The target is the ribonuclease P protein component from Microbacteriaceae.

Target sequence: MLARRNRVTSGADYRIIVRRGRRTTTGTAVVSALAGPDDAPTRFGFIISKKVGNAVTRNLVRRRLKAVSAGLLHSVPPGTSIVIRVLPGMERTAWDTLQEEMASAVTRAVRTI

Starting antibody Fv, with the heavy and light chains each numbered sequentially: VH: QVQLQESGPGLVKPSETLSLTCTVSGFSVTDGAWHWVRQAPGKGLEWLGVITDDGDTKYNTPFTSRLTISVDTSKNQFSLKLSSVTAADTAVYYCARNKFGAFDHWGQGTLVTVSS VL: EIVLTQSPDFQSVTPKEKVTITCRASQSVRSYLHWYQQKPDQSPKLLIKHASTLASGIPSRFSGSGSGTDFTLTINSLEAEDAATYYCQQDLDFPSTFGQGTKLEIK

In silico complex, binder last:
Amino acid sequence: MLARRNRVTSGADYRIIVRRGRRTTTGTAVVSALAGPDDAPTRFGFIISKKVGNAVTRNLVRRRLKAVSAGLLHSVPPGTSIVIRVLPGMERTAWDTLQEEMASAVTRAVRTI
Amino acid sequence: QVQLQESGPGLVKPSETLSLTCTVSGFSVTDGAWHWVRQAPGKGLEWLGVITDDGDTKYNTPFTSRLTISVDTSKNQFSLKLSSVTAADTAVYYCARNKFGAFDHWGQGTLVTVSS
Amino acid sequence: EIVLTQSPDFQSVTPKEKVTITCRASQSVRSYLHWYQQKPDQSPKLLIKHASTLASGIPSRFSGSGSGTDFTLTINSLEAEDAATYYCQQDLDFPSTFGQGTKLEIK
């Protein structure tokens, strides 16, 4: 559900967002948010380490995060870049809890950029 | 109407601590990132550091041992302390808000002179 | 630390003329470069954010361009009130840094 134009696709961009972005943490994620030009699309990126699980588990987590991120596009200012780094435990999080925690974390991160 | 206002002593003796407060009105310190920038007489702008409402800070490298920035959300204020000052710390000190990538609001600045 | 070098340091200009000021970064800052105007005894005022986006309330005669290491601020038809010192600033990496400034005066 998350369109390609709304995805962080470059390794260099991932490094900049993580290094420079405003971080907010939950029990299962570190969220980094970086402001950008108003005419650029808002973008989401995901970092999911092998500690989270096998490839099947990591792909499931990625699909859920893409869906959550698509639902958040309207609440994030244009030009914002957001990287969600998954911590162990997110793979066991109920869908409604994941949605609420990610919405809260993204909102807090964006508030301070 | 958003407003930032620096306050504190305009004269500080060498080796003492420079202490300034920025009072924010028109919005909350929970909205944005809060910076200190200074400008020595006749010189350019120098970034000192930043704080957010959760107390997270970053400082410019030369100041890491002398600079403390703090925030008081109940008073809607953030503050600067710079210890062990010398004449080189004489400057106009600005507080500023970063929102959406740039410093969009600045205080009027306060001159602090370090002199015996 | 990323060093920003502005050119020129000083320029005396005639009203109605086009003025360009450059800012060069010691390494790429992508588009994370901003421009400020500072009049004597005043605080800096944001003009341009992210290389080319005009800040709210800034006249359209101001424009910015560039990416990477080379950036330009342009004033297309200079007005008397534009006499000021102009600074570029990068915020790609900490510490945030400013250029040394460019002072514009009216002939």

All structures and outcomes described here are computed predictions, and none has been measured in an experiment.

Would a candidate carrying light R30Q be predicted to bind the target less well than the starting design?

Result: Yes, less well. Light R30, in CDR-L1, forms a salt bridge with target D13. Glutamine is polar but uncharged, so it probably cannot replace that attraction, and the candidate has no reliable placement on the target. The starting design remains the template, the best design so far and the one on which each candidate is built.

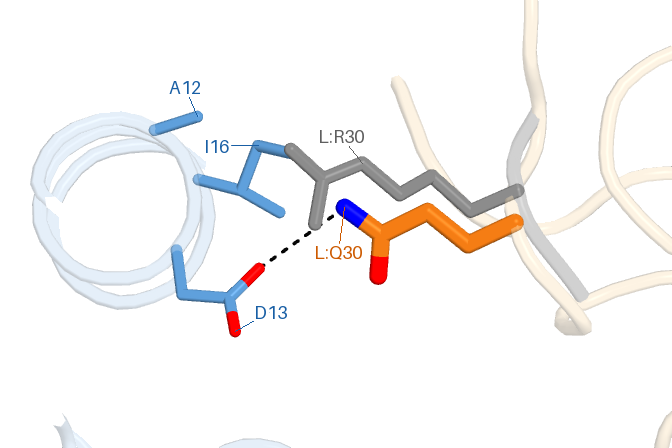
Light R30Q near target A12, D13 and I16, with the old side chain gray, the new one orange and the target's residues blue. Dashes in these pictures mark polar contacts in a single prediction; the text goes by what most predictions agree on, which may be fewer bonds.

Could heavy N98E give the binder a tighter predicted hold on the target?

Result: No, a looser hold. Heavy N98, in CDR-H3, only grazes target I113, and with glutamate the binding geometry becomes uncertain. So faint a contact does not explain the loss, though a longer, charged side chain might disturb the loop. Asparagine stays.

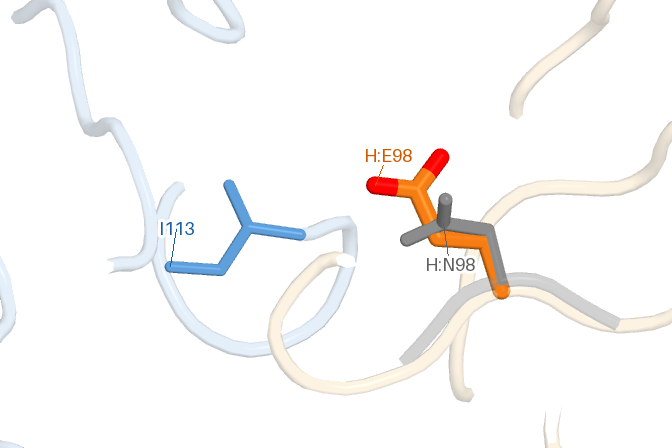
Heavy N98E beside target I113.

Is heavy D53Q + heavy G101F + light Y32F a neutral change as far as predicted binding goes?

Result: No, it is strongly detrimental. In the template, heavy D53 pairs with target R111, heavy G101 brushes target A35 and I113, and light Y32 rests against target L34. The candidate cannot be placed with confidence and is set aside. Removing a charge or crowding CDR-H3 with a ring could be responsible, but this candidate does not separate the three substitutions.

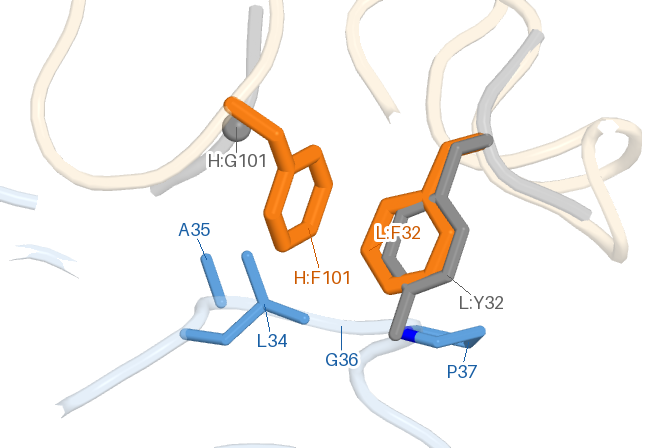
Light Y32F and heavy G101F laid onto the template's pose, with target L34, A35, G36 and P37.

If heavy G32N went into the binder, would the modelled complex be more or less stable?

Result: About equally stable. Heavy G32, in CDR-H1, shares a backbone hydrogen bond with target R111. Asparagine finds no consistent partner, and the binder adopts a different pose, so the contacts alone do not explain the even outcome. The template keeps glycine.

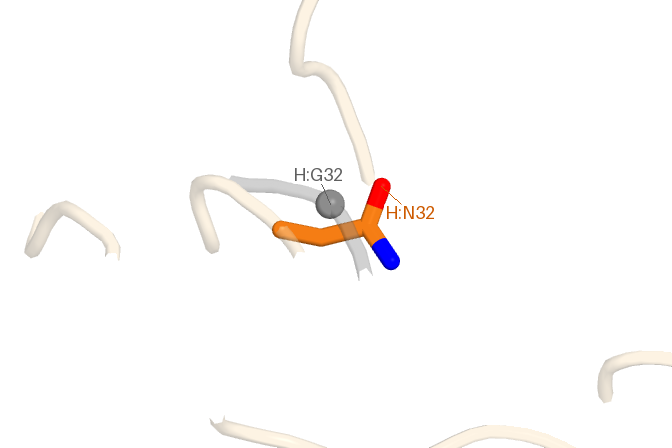
Heavy G32N with the old binder laid onto the new pose, where no target residue is close enough to be drawn.

How is light R30H + light S31F + light D91Y expected to affect recognition of the target?

Result: Recognition suffers greatly. The template has salt bridges from light R30 to target D13 and from light D91 to target R20, while light S31 only skims target P37. No dependable pose emerges for the candidate, which is dropped. Trading charged residues for rings is a plausible cause, though the share of each substitution is unknown.

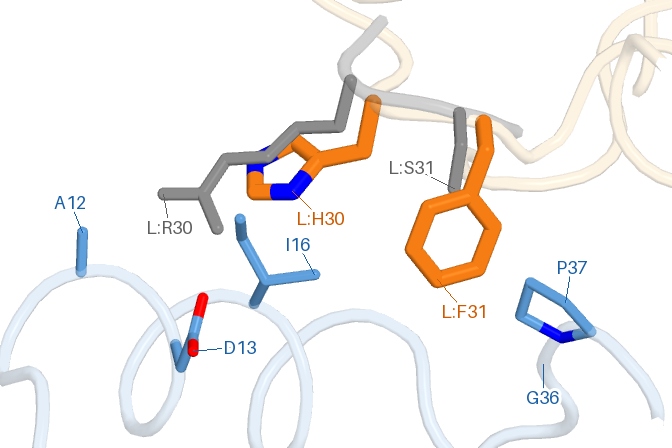
Light R30H and light S31F near target A12, D13, I16, G36 and P37.

Would the heavy T52Y candidate be expected to bind less well than the template?

Result: No, it is predicted to bind far better. Heavy T52, in CDR-H2, hydrogen bonds to target R22 and lies against target R22 and T112. Tyrosine gives up the hydrogen bond but still packs against that arginine, and heavy F100 gains contact with target A35 and I113. A broad ring suits the long chain and flat head of arginine, and it may also help seat CDR-H3. This candidate becomes the template.

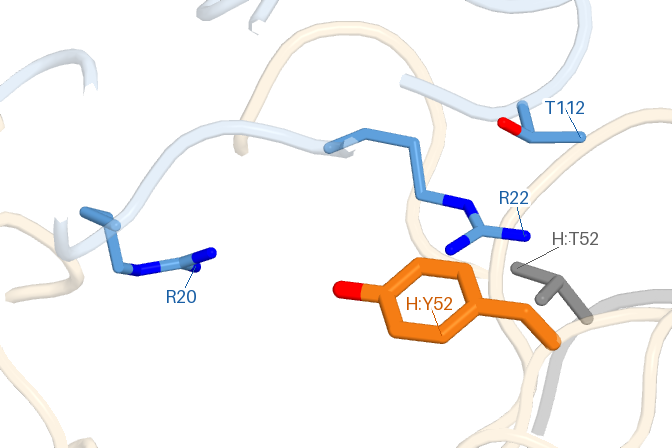
Heavy T52Y with target R20, R22 and T112.

Could light S96F tighten the binder's computed hold on the target?

Result: Yes, a tighter hold. Light S96, in CDR-L3, makes no lasting contact with the target, whereas phenylalanine reaches target R20. The ring probably supplies a packing surface that serine is too small to offer. The substitution is carried forward.

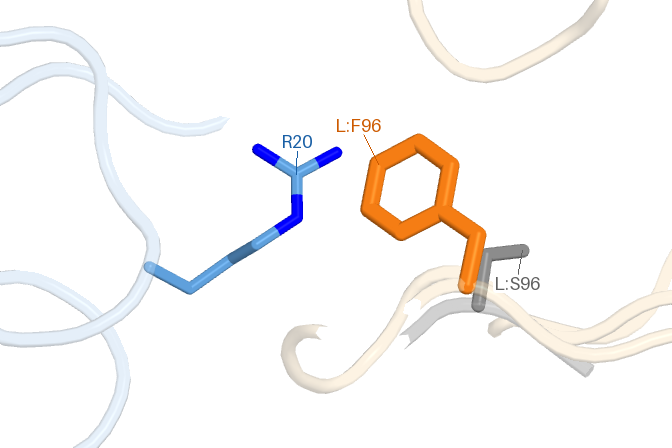
Light S96F beside target R20.

Is light F96H neutral for predicted binding?

Result: No, it is detrimental. Histidine does not maintain the contact that phenylalanine makes with target R20. Taken with serine, this suggests that the position favors a large nonpolar surface, which a smaller, more polar ring does not provide. Phenylalanine stays.

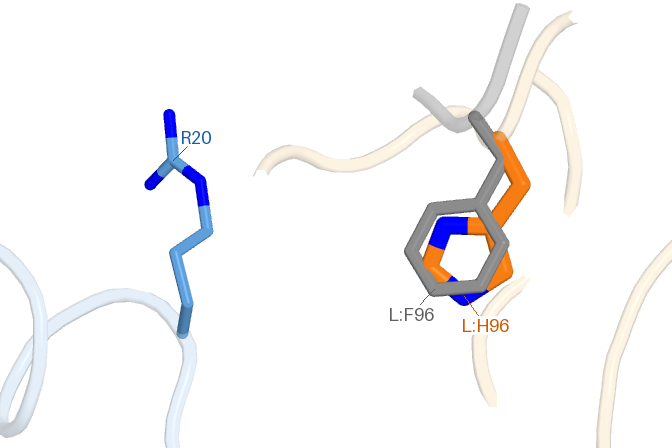
Light F96H beside target R20.

With heavy D56L + light D91E + light F94A, would the computed complex be more or less stable?

Result: Much less stable. In the template, heavy D56 forms a salt bridge with target R22, while light D91 and light F94 engage target R20 through charge and packing. The candidate has no trustworthy pose and is discarded. It removes one acid, lengthens another and strips away a ring, any of which could weaken the grip on these arginines.

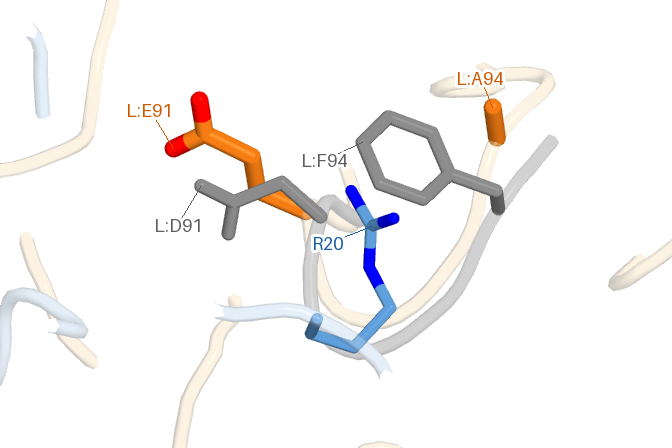
Light D91E and light F94A around target R20.

What effect is heavy D53E predicted to have on how well the binder recognises the target?

Result: Recognition suffers. In this template, heavy D53 in CDR-H2 forms salt bridges with both target R22 and target R111. Glutamate keeps only the one to target R22. Since the charge is unchanged, the extra length probably moves the carboxylate away from the spot where it can serve both. Aspartate is retained.

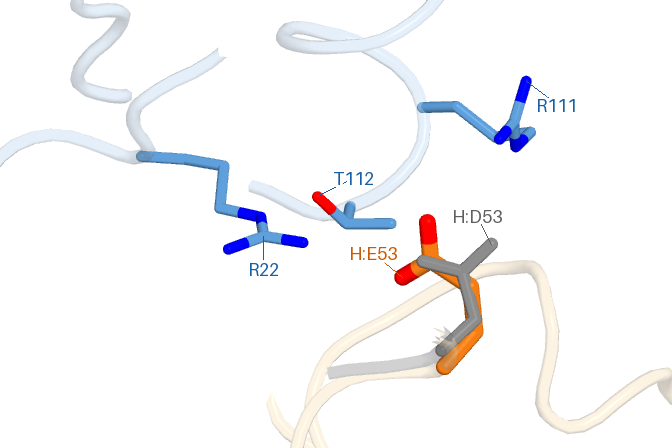
Heavy D53E with target R22, R111 and T112.

Would light Y32F on its own be predicted to bind less well than the template?

Result: No, about as well. Light Y32, in CDR-L1, lies against target L34 and G36 and hydrogen bonds to the backbone of target A35. Phenylalanine retains only the contact with target L34, and light D93 loses its packing against target R19. The hydroxyl seems dispensable, which hints that the heavy substitutions cause the loss in the earlier candidate containing light Y32F, although that template differs. Tyrosine stays.

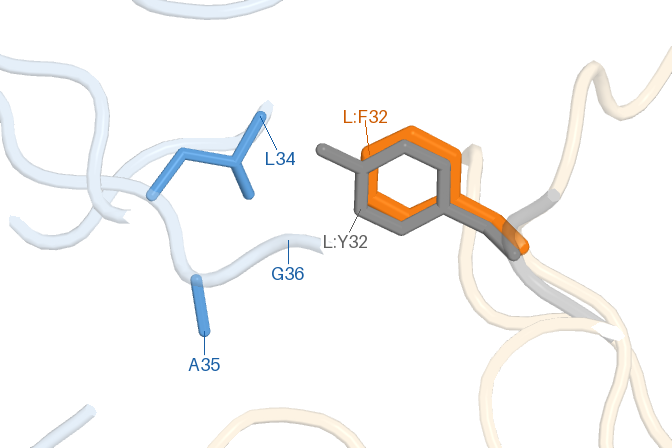
Light Y32F with target L34, A35 and G36.

Could light D91S give the binder a firmer modelled grip on the target?

Result: No, a far looser one. Light D91, in CDR-L3, holds target R20 through a salt bridge and a hydrogen bond from its own backbone. With serine, the binder cannot be positioned reliably. In this template, a small neutral side chain apparently offers nothing to make up for the lost charge pair. The candidate is dropped.

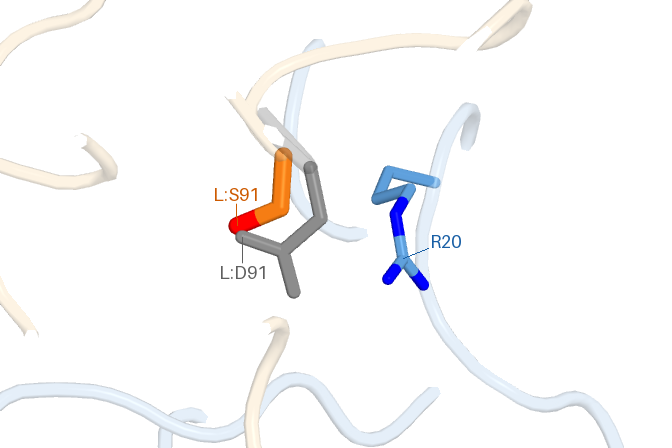
Light D91S beside target R20.

Is heavy F100L + light H50W + light D93W a neutral change for computed binding?

Result: No, it is beneficial. Heavy L100, in CDR-H3, preserves phenylalanine's packing against target P77 and I113 and its backbone hydrogen bond with the latter. Light W50, in CDR-L2, covers target A35 as well as the G36 and P37 that histidine touches. Light W93, in CDR-L3, gives up a salt bridge with target R19 and spreads across target I16, R19 and R20.

Nearby, light Y32 shifts its packing from target G36 to A35. Light L92 exchanges contact with target I16 for a backbone hydrogen bond to target R20, and light D91 loses its salt bridge. Broader packing may outweigh the lost charge pairs, but no single substitution can take the credit. All three enter the template.

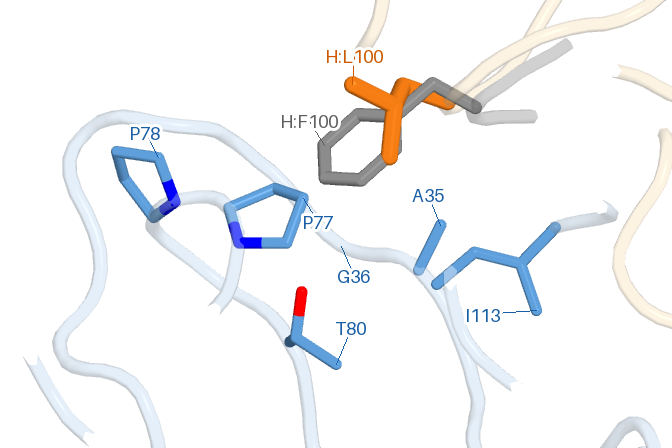
Heavy F100L with target A35, G36, P77, P78, T80 and I113.

If heavy G32T went into the binder, would the predicted complex gain or lose stability?

Result: It is about equally stable. Glycine's backbone hydrogen bond with target R111 gives way to glancing contacts between threonine and target R111 and T112. As with asparagine, the bond disappears at little apparent cost, which suggests it is not essential. The template is unchanged.

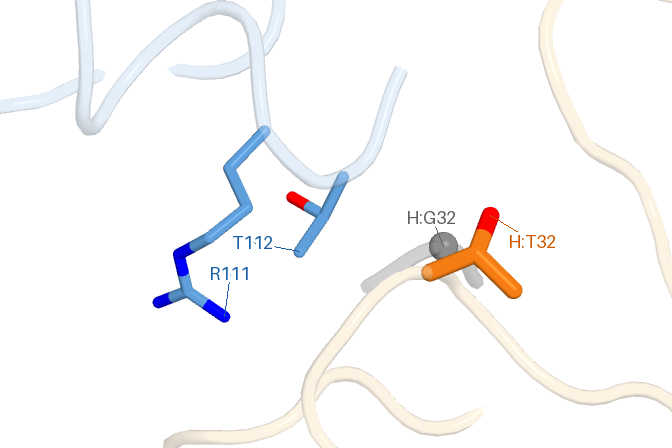
Heavy G32T near target R111 and T112.

How does heavy D54I affect modelled recognition of the target?

Result: Recognition looks essentially the same. Heavy D54, in CDR-H2, forms a salt bridge with target R22, while isoleucine has no settled contact. Heavy D53 also loses its bridge to target R111, and light Y32 its packing against target A35. Neighbouring acids may be enough for target R22, but the contacts do not explain why these losses cost so little. They also caution against blaming the heavy D53E result on the missing bridge alone. Aspartate stays.

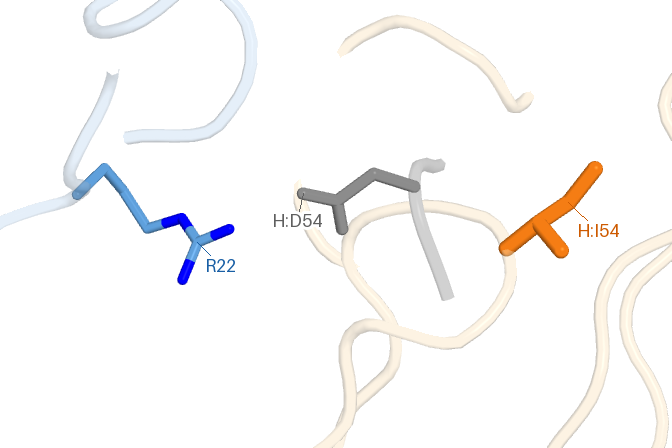
Heavy D54I near target R22.

Would the light D91L candidate be expected to bind less well than the template?

Result: No, about as well. Light D91 now holds target R20 only through a backbone hydrogen bond, which leucine preserves. Heavy G101 gains a backbone hydrogen bond with target I113 and light K49 a salt bridge with target D38, while light Y32 stops packing against target A35. The contrast with serine may arise because this template no longer uses the aspartate's salt bridge, or because leucine fills the space better. The substitution is not adopted.

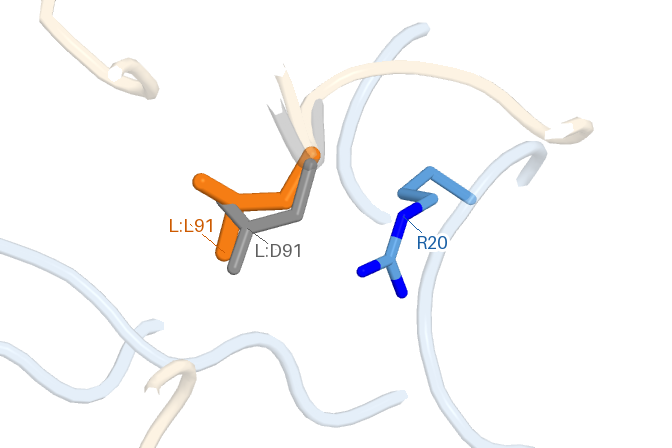
Light D91L beside target R20.

Could light F94V strengthen the binder's predicted hold on the target?

Result: No, the hold loosens. Light F94, in CDR-L3, rests against target R20, which valine scarcely reaches. Packing is also lost between light W93 and target R19, and between light Y32 and target A35. The ring's reach probably matters, in keeping with the poor showing of the candidate containing light F94A. Phenylalanine stays.

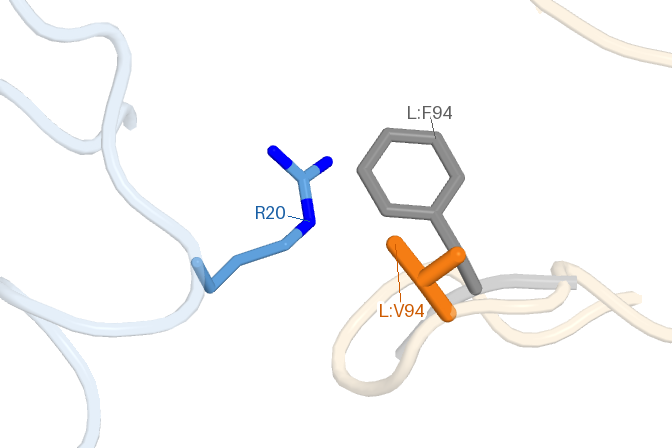
Light F94V beside target R20.

The best design overall carries heavy T52Y + heavy F100L + light H50W + light D93W + light S96F. It is predicted to bind far better than the starting design, and its interface is modelled with confidence.

Final sequence: VH: QVQLQESGPGLVKPSETLSLTCTVSGFSVTDGAWHWVRQAPGKGLEWLGVIYDDGDTKYNTPFTSRLTISVDTSKNQFSLKLSSVTAADTAVYYCARNKLGAFDHWGQGTLVTVSS VL: EIVLTQSPDFQSVTPKEKVTITCRASQSVRSYLHWYQQKPDQSPKLLIKWASTLASGIPSRFSGSGSGTDFTLTINSLEAEDAATYYCQQDLWFPFTFGQGTKLEIK

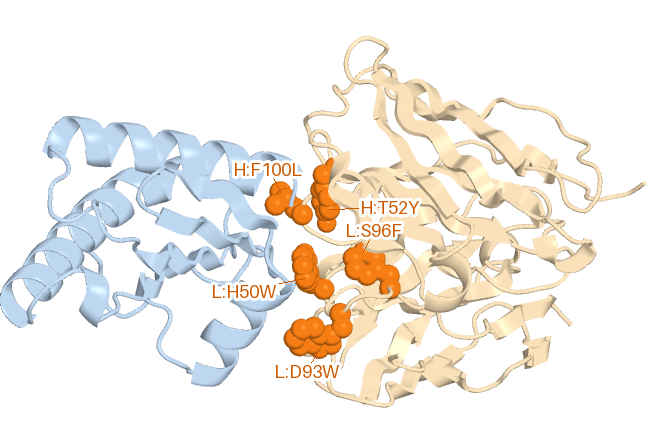
The whole final complex, with the target pale blue, the binder pale orange and the side chains that differ from the start as orange spheres.

The predictions favor a binder that meets this target's arginines with large aromatic side chains and well-placed acids. The clearest cases are tyrosine at heavy 52 against target R22, and phenylalanine at light 94 and 96 against target R20. Tryptophans at light 50 and 93 and leucine at heavy 100 are favored as a group, covering the target's A35 to P37 loop, its helix around R19, and its P77 and I113. Among charged residues, the predictions prefer aspartate at heavy 53, near target R22 and R111, and arginine at light 30, opposite target D13.

There is more freedom at heavy 32 and 54, and light 32 can do without its hydroxyl. Light 91 calls for care: serine is very costly where aspartate pairs with target R20, while leucine is tolerated in a template lacking that pair. For predicted binding, the other changes to avoid are smaller or more polar side chains at light 94 and 96, a longer acid at heavy 53, and loss of the positive charge at light 30.